Designing a nanobody against ribonuclease HIII

The starting design is a nanobody that lies across a strand and the neighboring helices of its target, the RNase H type-2 domain of Bacillus velezensis ribonuclease HIII.

Target: MSVIGSDEVGTGDYFGPITVACAYADKTKLSLMKELGVKDSKDLKDPQIIEIAKLLIKTIPYSLLVLKNEKYNQMQEKGMSQGKMKALLHNQAISNLLRKMNGVKPEAILIDQFAEPGIYFKHLSGRDIVKEKTFFSTKAESIHLSVAAASIIARYSFLIEMDKLSREAGMTIPKGAGPHVDEAAAKLIINKGEGALRTFTKLHFANTQKAKRLVER

Starting nanobody: EVQLVESGGGLVQPGGSLTLSCAASGSTFSDFTMAWYRQAPGKKRELVAEITTASIPYYMDSVKGRFTISRDNAKNSVYLQMNSLRAEDTAVYYCAAFDQIIDFDDSDHWGQGTLVTVSS

Predicted complex (target, then binder):
């Protein structure tokens, strides 16, 4: 079965972007993808993700979108939910990939489910929606390797962007949203000023206020 | 506002090489996916190659292995190295910059184009 798989990375991280990728795979590519090490991305460490992604981007058609922090914050400040941002990103990535495929049509499009399908499509109201043969599953990576490939590519892009942020900050920028992230954000404020948070973080997370309190005496 | 200016087009024989350059003006070059498109006489504009903000390239099958896209964010420039040129590569080549998400107020940015003619 030929499938476009789609997935996102970064929605739960205080620092860094949201990345969304989709990838196309048919029967002729499944054996090669397995040989490259494509599997559930949760079972792969960061060096493996990087190695596999570099090979995947040369092997299969894909599309990748990166929503960086400043744009994320602008959209959030205009009242846009993460759910809507994700729907827009998935739809745009899939649309871009279909255009790149020059009329080659997948038998299915499989999106790693982050919302009820009705809500996903409602978020896209008034836009050109890719809806035909589109399916959702919370276990999409186990259903088809194209979703696992998308996950790997999206995570690769996320890691690259986090590394760029660390270099810009002059310090290691952590993943996640736990207390160590609050401490890293406080250090960033001290080193670069509170205004730096706009380009490094998802400002509306509770971490912002926690970090500001850590900077105060 | 981003403005894009292409250069490097010209006349070349089949099998030859050219390097196209695109200089961007504006403060946010590093936030854009950059791309090269081309339009042959009487044909629709088509994607040639693109490169993400993470410098991850994508190539259409017609140019894969012959063309290389790159970007230099310090110089606000994107390049297309074209090798093993063929007559069917004859087109006006456009540099383009795309914001990652289409929202209601964003628009794509295009250069004016540079002509590449491949002829014996």
């Amino acid at each position: 079965m030929s499938v476009i798989g789609s997935d996102e990375v970064g929605t739960g991280d205080y620092f860094g972007p949201i990345t969304v990728a989709c990838a196309y795979a048919d029967k002729t590519k499944l054996s090669l993808m397995k040989e490259l090490g494509v599997k559930d991305s949760k079972d792969l460490k960061d060096p493996q993700i990087i190695e596999i992604a570099k090979l995947l981007i040369k092997t299969i058609p894909y599309s990748l979108l990166v929503l960086k922090n400043e744009k994320y914050n602008q959209m959030q400040e205009k009242g846009m939910s993460q759910g809507k941002m994700k729907a827009l990103l998935h739809n745009q990535a899939i649309s871009n990939l279909l255009r790149k495929m020059n009329g080659v049509k997948p038998e299915a499009i499989l999106i790693d489910q982050f919302a009820e399908p009705g809500i996903y499509f409602k978020h896209l109201s008034g836009r050109d929606i890719v809806k035909e043969k589109t399916f959702f599953s919370t276990k999409a990576e186990s259903i088809h390797l194209s979703v696992a490939a998308a996950s790997i590519i999206a995570r690769y892009s996320f890691l690259i962007e986090m590394d760029k942020l660390s270099r810009e900050a002059g310090m290691t920028i952590p993943k996640g949203a736990g207390p160590h992230v609050d401490e890293a954000a406080a250090k960033l404020i001290i080193n670069k000023g509170e205004g730096a948070l706009r380009t490094f973080t998802k400002l509306h997370f509770a971490n912002t206020q926690k970090a500001k309190r850590l900077v105060e005496r | 506002e981003v403005q894009l200016v292409e250069s490097g087009g010209g006349l070349v024989q089949p099998g030859g090489s050219l390097t196209l350059s695109c200089a961007a003006s504006g403060s946010t070059f590093s936030d854009f996916t950059m791309a090269w498109y081309r339009q042959a006489p009487g044909k629709k504009r088509e994607l040639v190659a693109e490169i993400t903000t993470a410098s991850i390239p994508y190539y259409m099958d017609s140019v894969k292995g012959r063309f290389t896209i790159s970007r230099d964010n310090a110089k606000n420039s994107v390049y297309l190295q074209m090798n093993s040129l063929r007559a069917e590569d004859t087109a006006v080549y456009y540099c383009a910059a795309f914001d990652q998400i289409i929202d209601f107020d964003d628009s794509d940015h295009w250069g004016q184009g540079t002509l590449v003619t491949v002829s014996s």

Numbering is sequential along each chain, not by an antibody scheme, and every swap is in the nanobody. CDR1 meets target K68, CDR2 rests against target Y62, L64 and I160, and CDR3 reaches a hydrophobic patch around target L67, M75 and L89. Framework E50 forms a salt bridge with target K100. All structures and binding outcomes here are predictions, with no experiments behind them.

Trial 1 swaps S to W at position 30, where the backbone hydrogen-bonds to target K68. Predicted binding is essentially unchanged, so the start remains the running best. Tryptophan keeps that bond and leans on the lysine, but nanobody D99 loses its salt bridge to target K71, perhaps offsetting the gain.

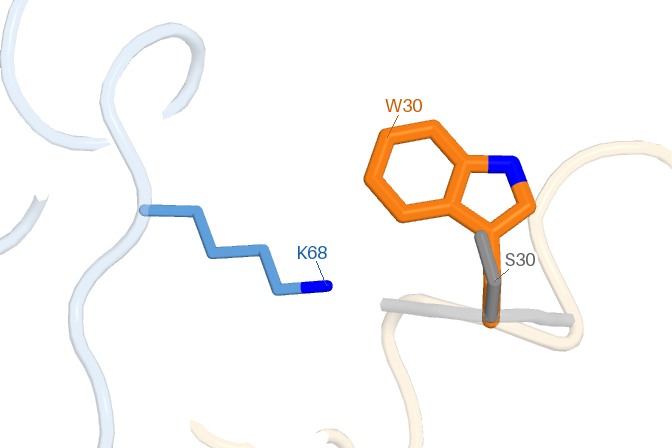
S to W at position 30 beside target K68, with the old side chain gray, the new one orange and target residues blue. Each close-up shows one of several predicted models, with close polar atoms joined by dashes; the description keeps to bonds found in a majority of the models.

Trial 2 swaps P to K at position 57 and I to V at position 101. The proline's backbone bonds to target Y62, and the isoleucine covers the hydrophobic patch. The pair is predicted to destabilize the complex greatly and is dropped. No reliable pose emerges, so contacts cannot explain why.

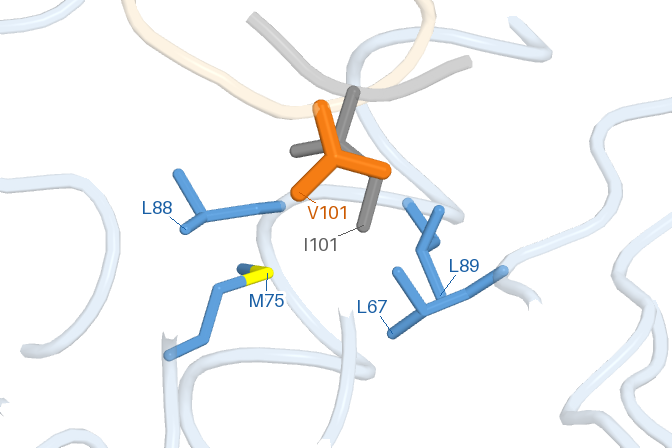
I to V at position 101, with target L67, M75, L88 and L89.

Trial 3 swaps S to V at position 30, bonded to target K68, and D to Y at position 103, which grazes target R127. Predicted binding hardly moves, and neither is kept. Both new side chains only brush target lysines, probably too lightly to matter.

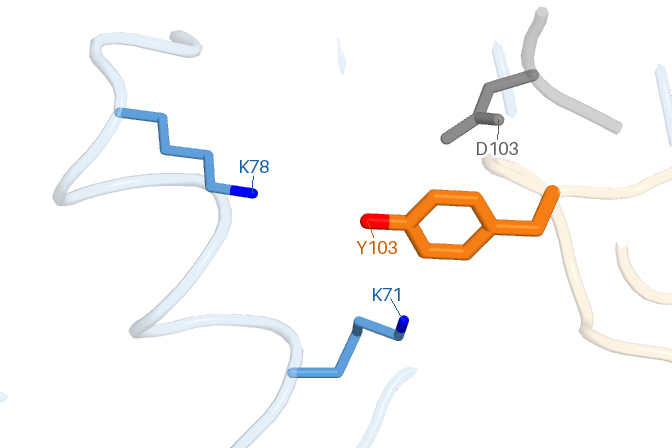
D to Y at position 103, with target K71 and K78.

Trial 4 swaps T to W at position 52, Q to Y at position 100 and I to A at position 102. The old residues lie against target L64, V66 and Q92, respectively. Predicted binding is sharply reduced, and the start stands. The nanobody cannot be placed with confidence, leaving the cause open.

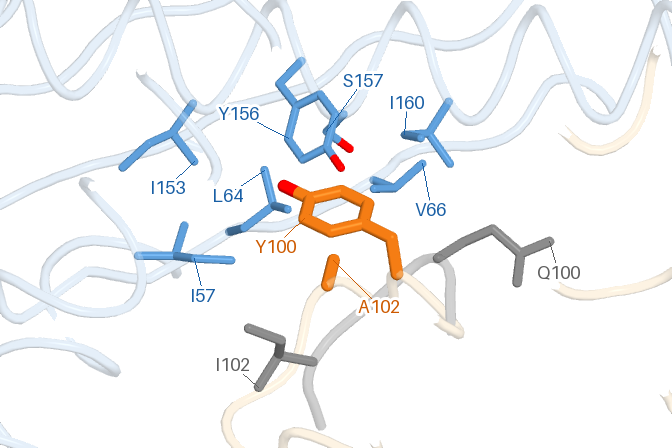
Q to Y at position 100 and I to A at position 102, with target residues including L64, V66 and I160.

Trial 5 swaps I to S at position 101, F to D at position 104 and D to G at position 105. Only the isoleucine has steady contacts, on the hydrophobic patch. Predicted binding is about the same, and the set is left behind. Serine touches target Q92, aspartate pairs with target R127, and nanobody I102 takes over the patch, which may compensate for its lost neighbor.

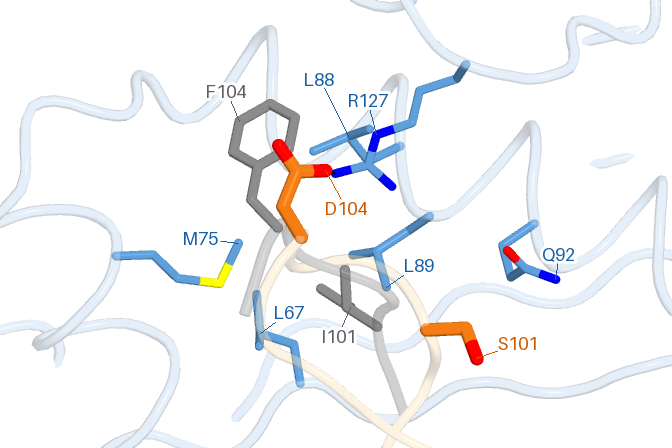
I to S at position 101 and F to D at position 104, with target residues including M75, Q92 and R127.

Trial 6 swaps Q to N at position 100, bonded to the backbone of target V66, and F to S at position 104, which has no steady partner. The start stays, with predicted binding effectively unchanged. Asparagine preserves the bond and also touches target L65, apparently filling much the same role.

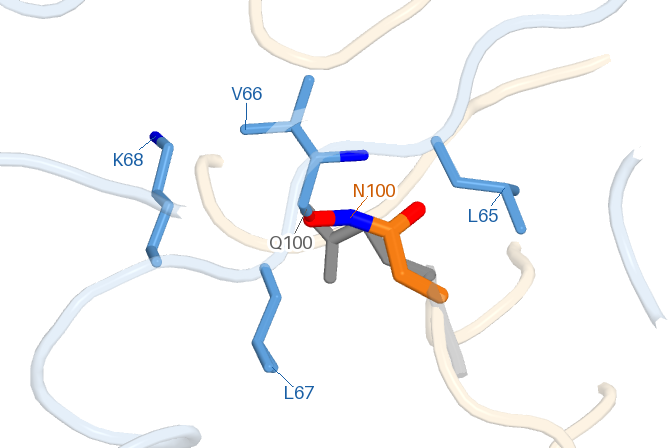
Q to N at position 100, with target L65 through K68.

Trial 7 swaps A to N at position 54, Q to N at position 100 and D to Y at position 106. Alanine touches target I160, glutamine target V66, and aspartate nothing consistently. The set is predicted to stabilize the complex and becomes the running best. N54 hydrogen-bonds to the side chain and backbone of target S157, N100 rests on target L65, and Y106 skims target N96. The new bonds plausibly help, though no swap is isolated.

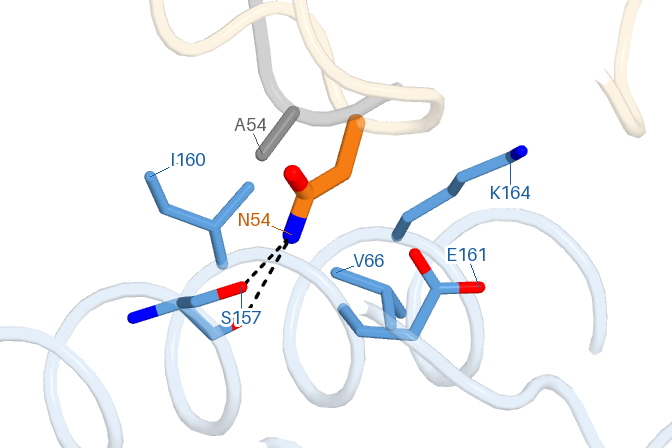
A to N at position 54, with target residues including S157, I160 and E161.

Trial 8 swaps T to Y at position 52, I to D at position 101 and D to E at position 108. Threonine touches target L64, isoleucine touches target M75, L88 and L89, and aspartate has no steady contact. Predicted binding is slightly improved, and all three carry forward. Y52 lies on target Y62 and L64 and hydrogen-bonds to target K100. D101 replaces nanobody D99 as the partner of target K71, while nanobody I102 covers more of the patch. Such trading of roles may explain the small gain.

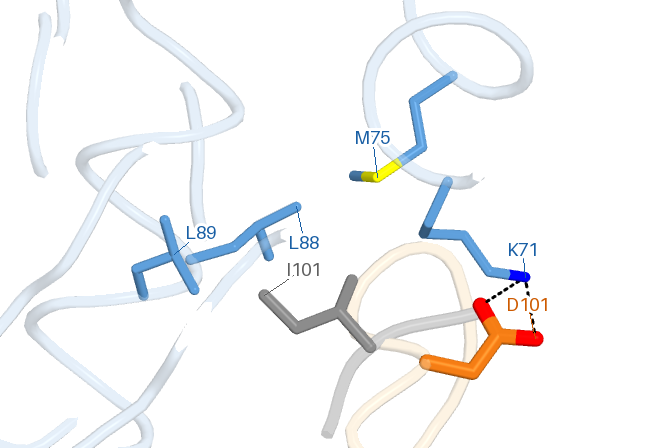
I to D at position 101, with target K71, M75, L88 and L89.

Trial 9 swaps Y to D at position 52, which contacts target Y62, L64 and K100, and T to V at position 53, which grazes target V66 and K68. Predicted binding is greatly reduced, and both are discarded. There is no dependable pose to inspect, but replacing a ring with a charge on hydrophobic surface is probably costly.

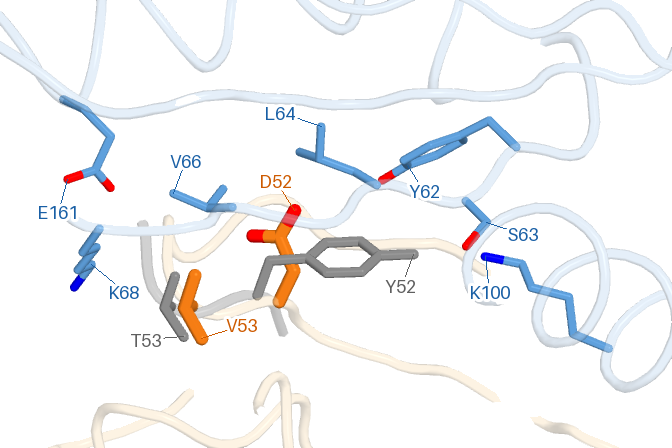
Y to D at position 52 and T to V at position 53, with target residues including Y62, L64 and K100.

Trial 10 swaps E to D at position 50, I to W at position 102 and Y to S at position 106. The old residues chiefly meet target K100, the hydrophobic patch and target Q92, respectively. The combination is predicted to destabilize the complex and is not kept. D50 retains the salt bridge and W102 spreads across the patch, but S106 loses contact. Either that loss or an awkward fit could be responsible.

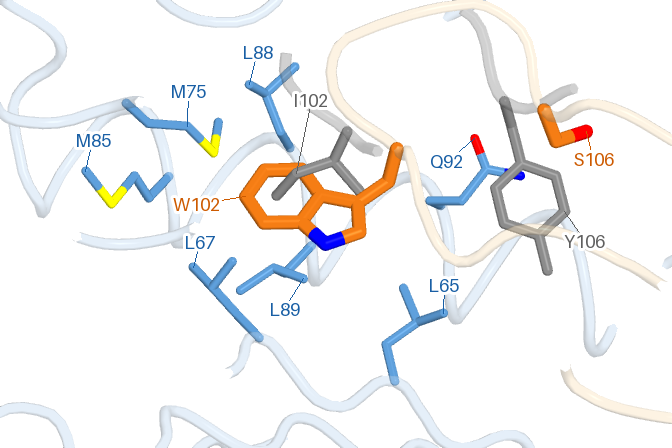
I to W at position 102 and Y to S at position 106, with target residues including M75, L88 and Q92.

Trial 11 swaps F to Y at position 32, which lacks a steady contact, and F to S at position 104, which brushes target K78 and R127. Predicted binding is improved, giving a new running best. Neither new residue engages much, but nanobody N100 gains target Q92 and N96, and nanobody I102 gains target L67. The effect seems indirect, perhaps through loop shape.

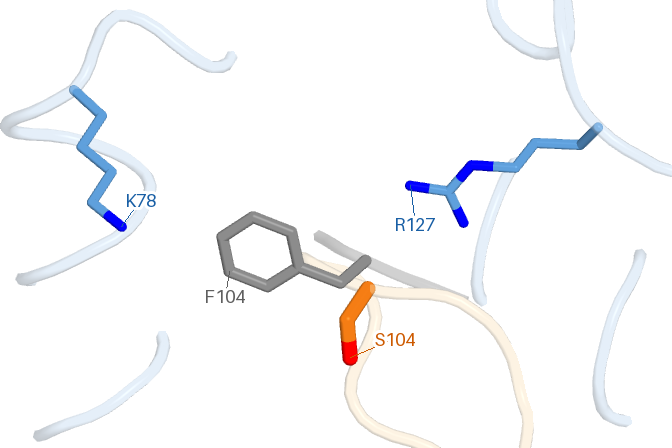
F to S at position 104, with target K78 and R127.

Trial 12 swaps N to D at position 54, D to V at position 101 and Y to G at position 106. Asparagine bonds to target S157 and E161, aspartate to target K71, and tyrosine to target R99. A large destabilization is predicted, so the running best holds. D54 keeps only target S157, V101 shifts to target Q92 and R127, and G106 has no steady partner. Repulsion between nanobody D54 and target E161 may compound the lost bonds.

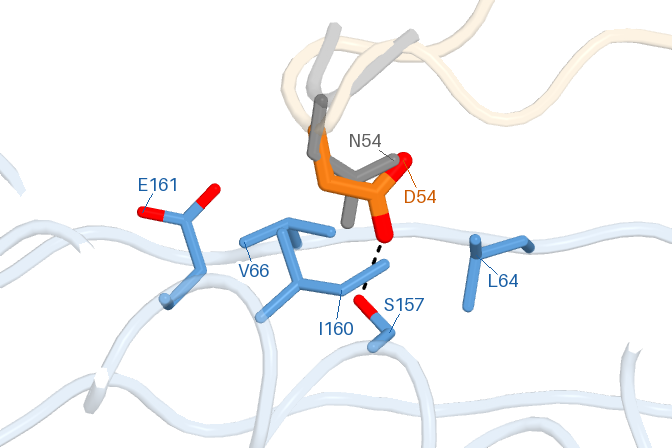
N to D at position 54, with target residues including S157, I160 and E161.

Trial 13 swaps N to V at position 54, P to I at position 57 and I to Y at position 102. Asparagine bonds to target S157 and E161, proline's backbone bonds to target Y62, and isoleucine fills the patch. Predicted binding is steeply reduced, and none is retained. I57 keeps the backbone bond, but V54 loses its hydrogen bonds, and Y102 trades much of the patch for bonds to target Q92 and R127. Both losses probably contribute.

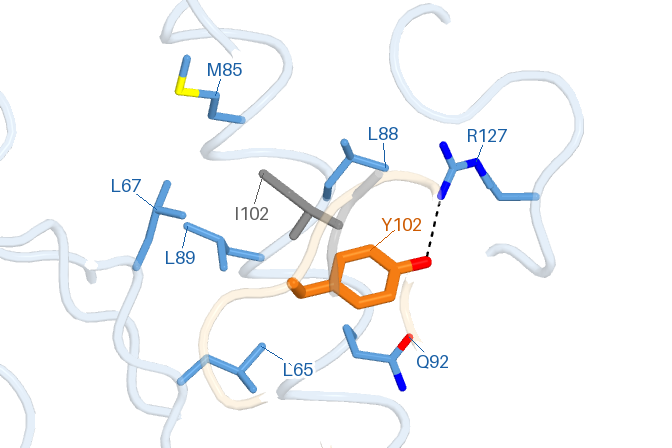
I to Y at position 102, with target residues including L88, Q92 and R127.

Trial 14 swaps N to Q at position 100, which touches target L65 and Q92 and hydrogen-bonds to target N96. This reversal is predicted to destabilize the complex, so asparagine stays. Glutamine bonds to the backbone of target V66 instead, nanobody I102 loses some packing, and nanobody D103 loses its salt bridge to target K78. The shorter amide seems to seat this version of CDR3 better, although trial 6 shows no advantage in the starting context.

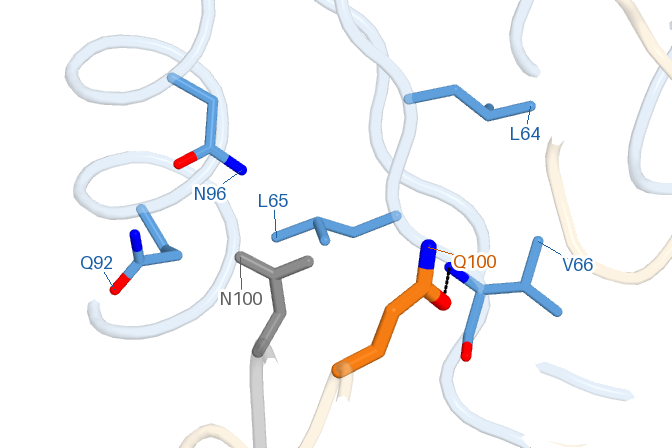
N to Q at position 100, with target residues including V66, Q92 and N96.

Trial 15 swaps D to G at position 105, which has no lasting target contact. Predicted binding is improved, and glycine is kept. It only grazes target R127, but nanobody D103 gains a backbone hydrogen bond to that arginine. Glycine's flexibility may permit this, though the same swap amid different neighbors brings no net gain in trial 5.

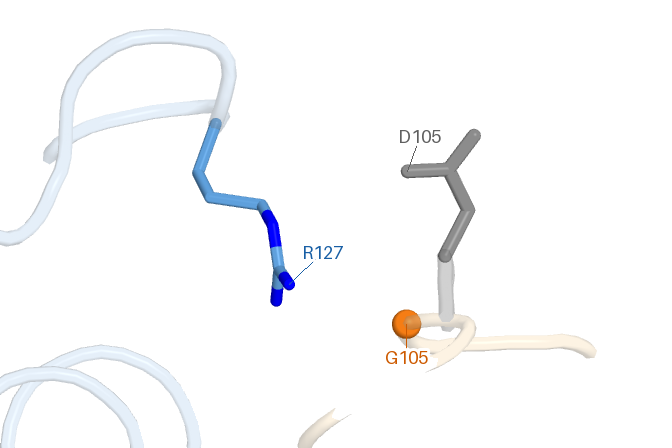
D to G at position 105, with target R127.

The best design overall combines the swaps of trials 7, 8, 11 and 15, and its predicted binding is greatly improved over the start, with a confidently modelled interface.

Final nanobody: EVQLVESGGGLVQPGGSLTLSCAASGSTFSDYTMAWYRQAPGKKRELVAEIYTNSIPYYMDSVKGRFTISRDNAKNSVYLQMNSLRAEDTAVYYCAAFDNDIDSGYSEHWGQGTLVTVSS

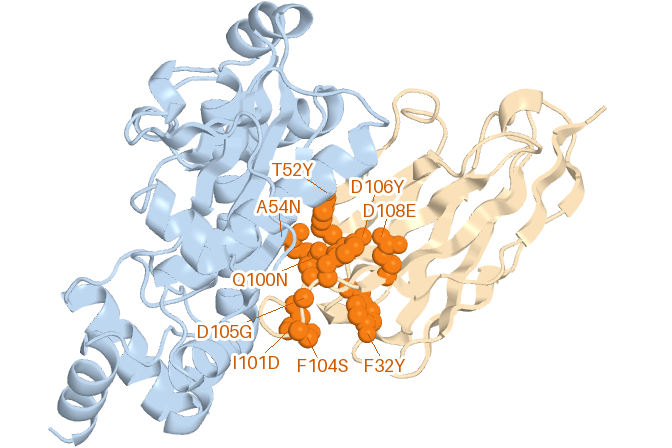
The final complex, with the target pale blue, the nanobody pale orange and side chains that differ from the start as orange spheres.

Around CDR2, the predictions favor an aromatic Y52 over target Y62 and L64, a neutral amide at position 54 for target S157 and E161, and an acid at position 50 for target K100. Nanobody I56, P57 and Y58 persist from the start, supplying packing and a backbone bond.

In CDR3, they favor a short amide at position 100 for target N96, acids at 101 and 103 for target K71 and K78, isoleucine at 102 on the hydrophobic patch, small residues at 104 and 105, and tyrosine at 106 against target Q92 and R99. They disfavor glutamine at 100 in the remodelled loop. With less certainty, since these swaps come in groups, they also argue against aspartate or tryptophan at 52, aspartate or valine at 54, valine at 101, replacing P57 or I102, and shrinking Y106.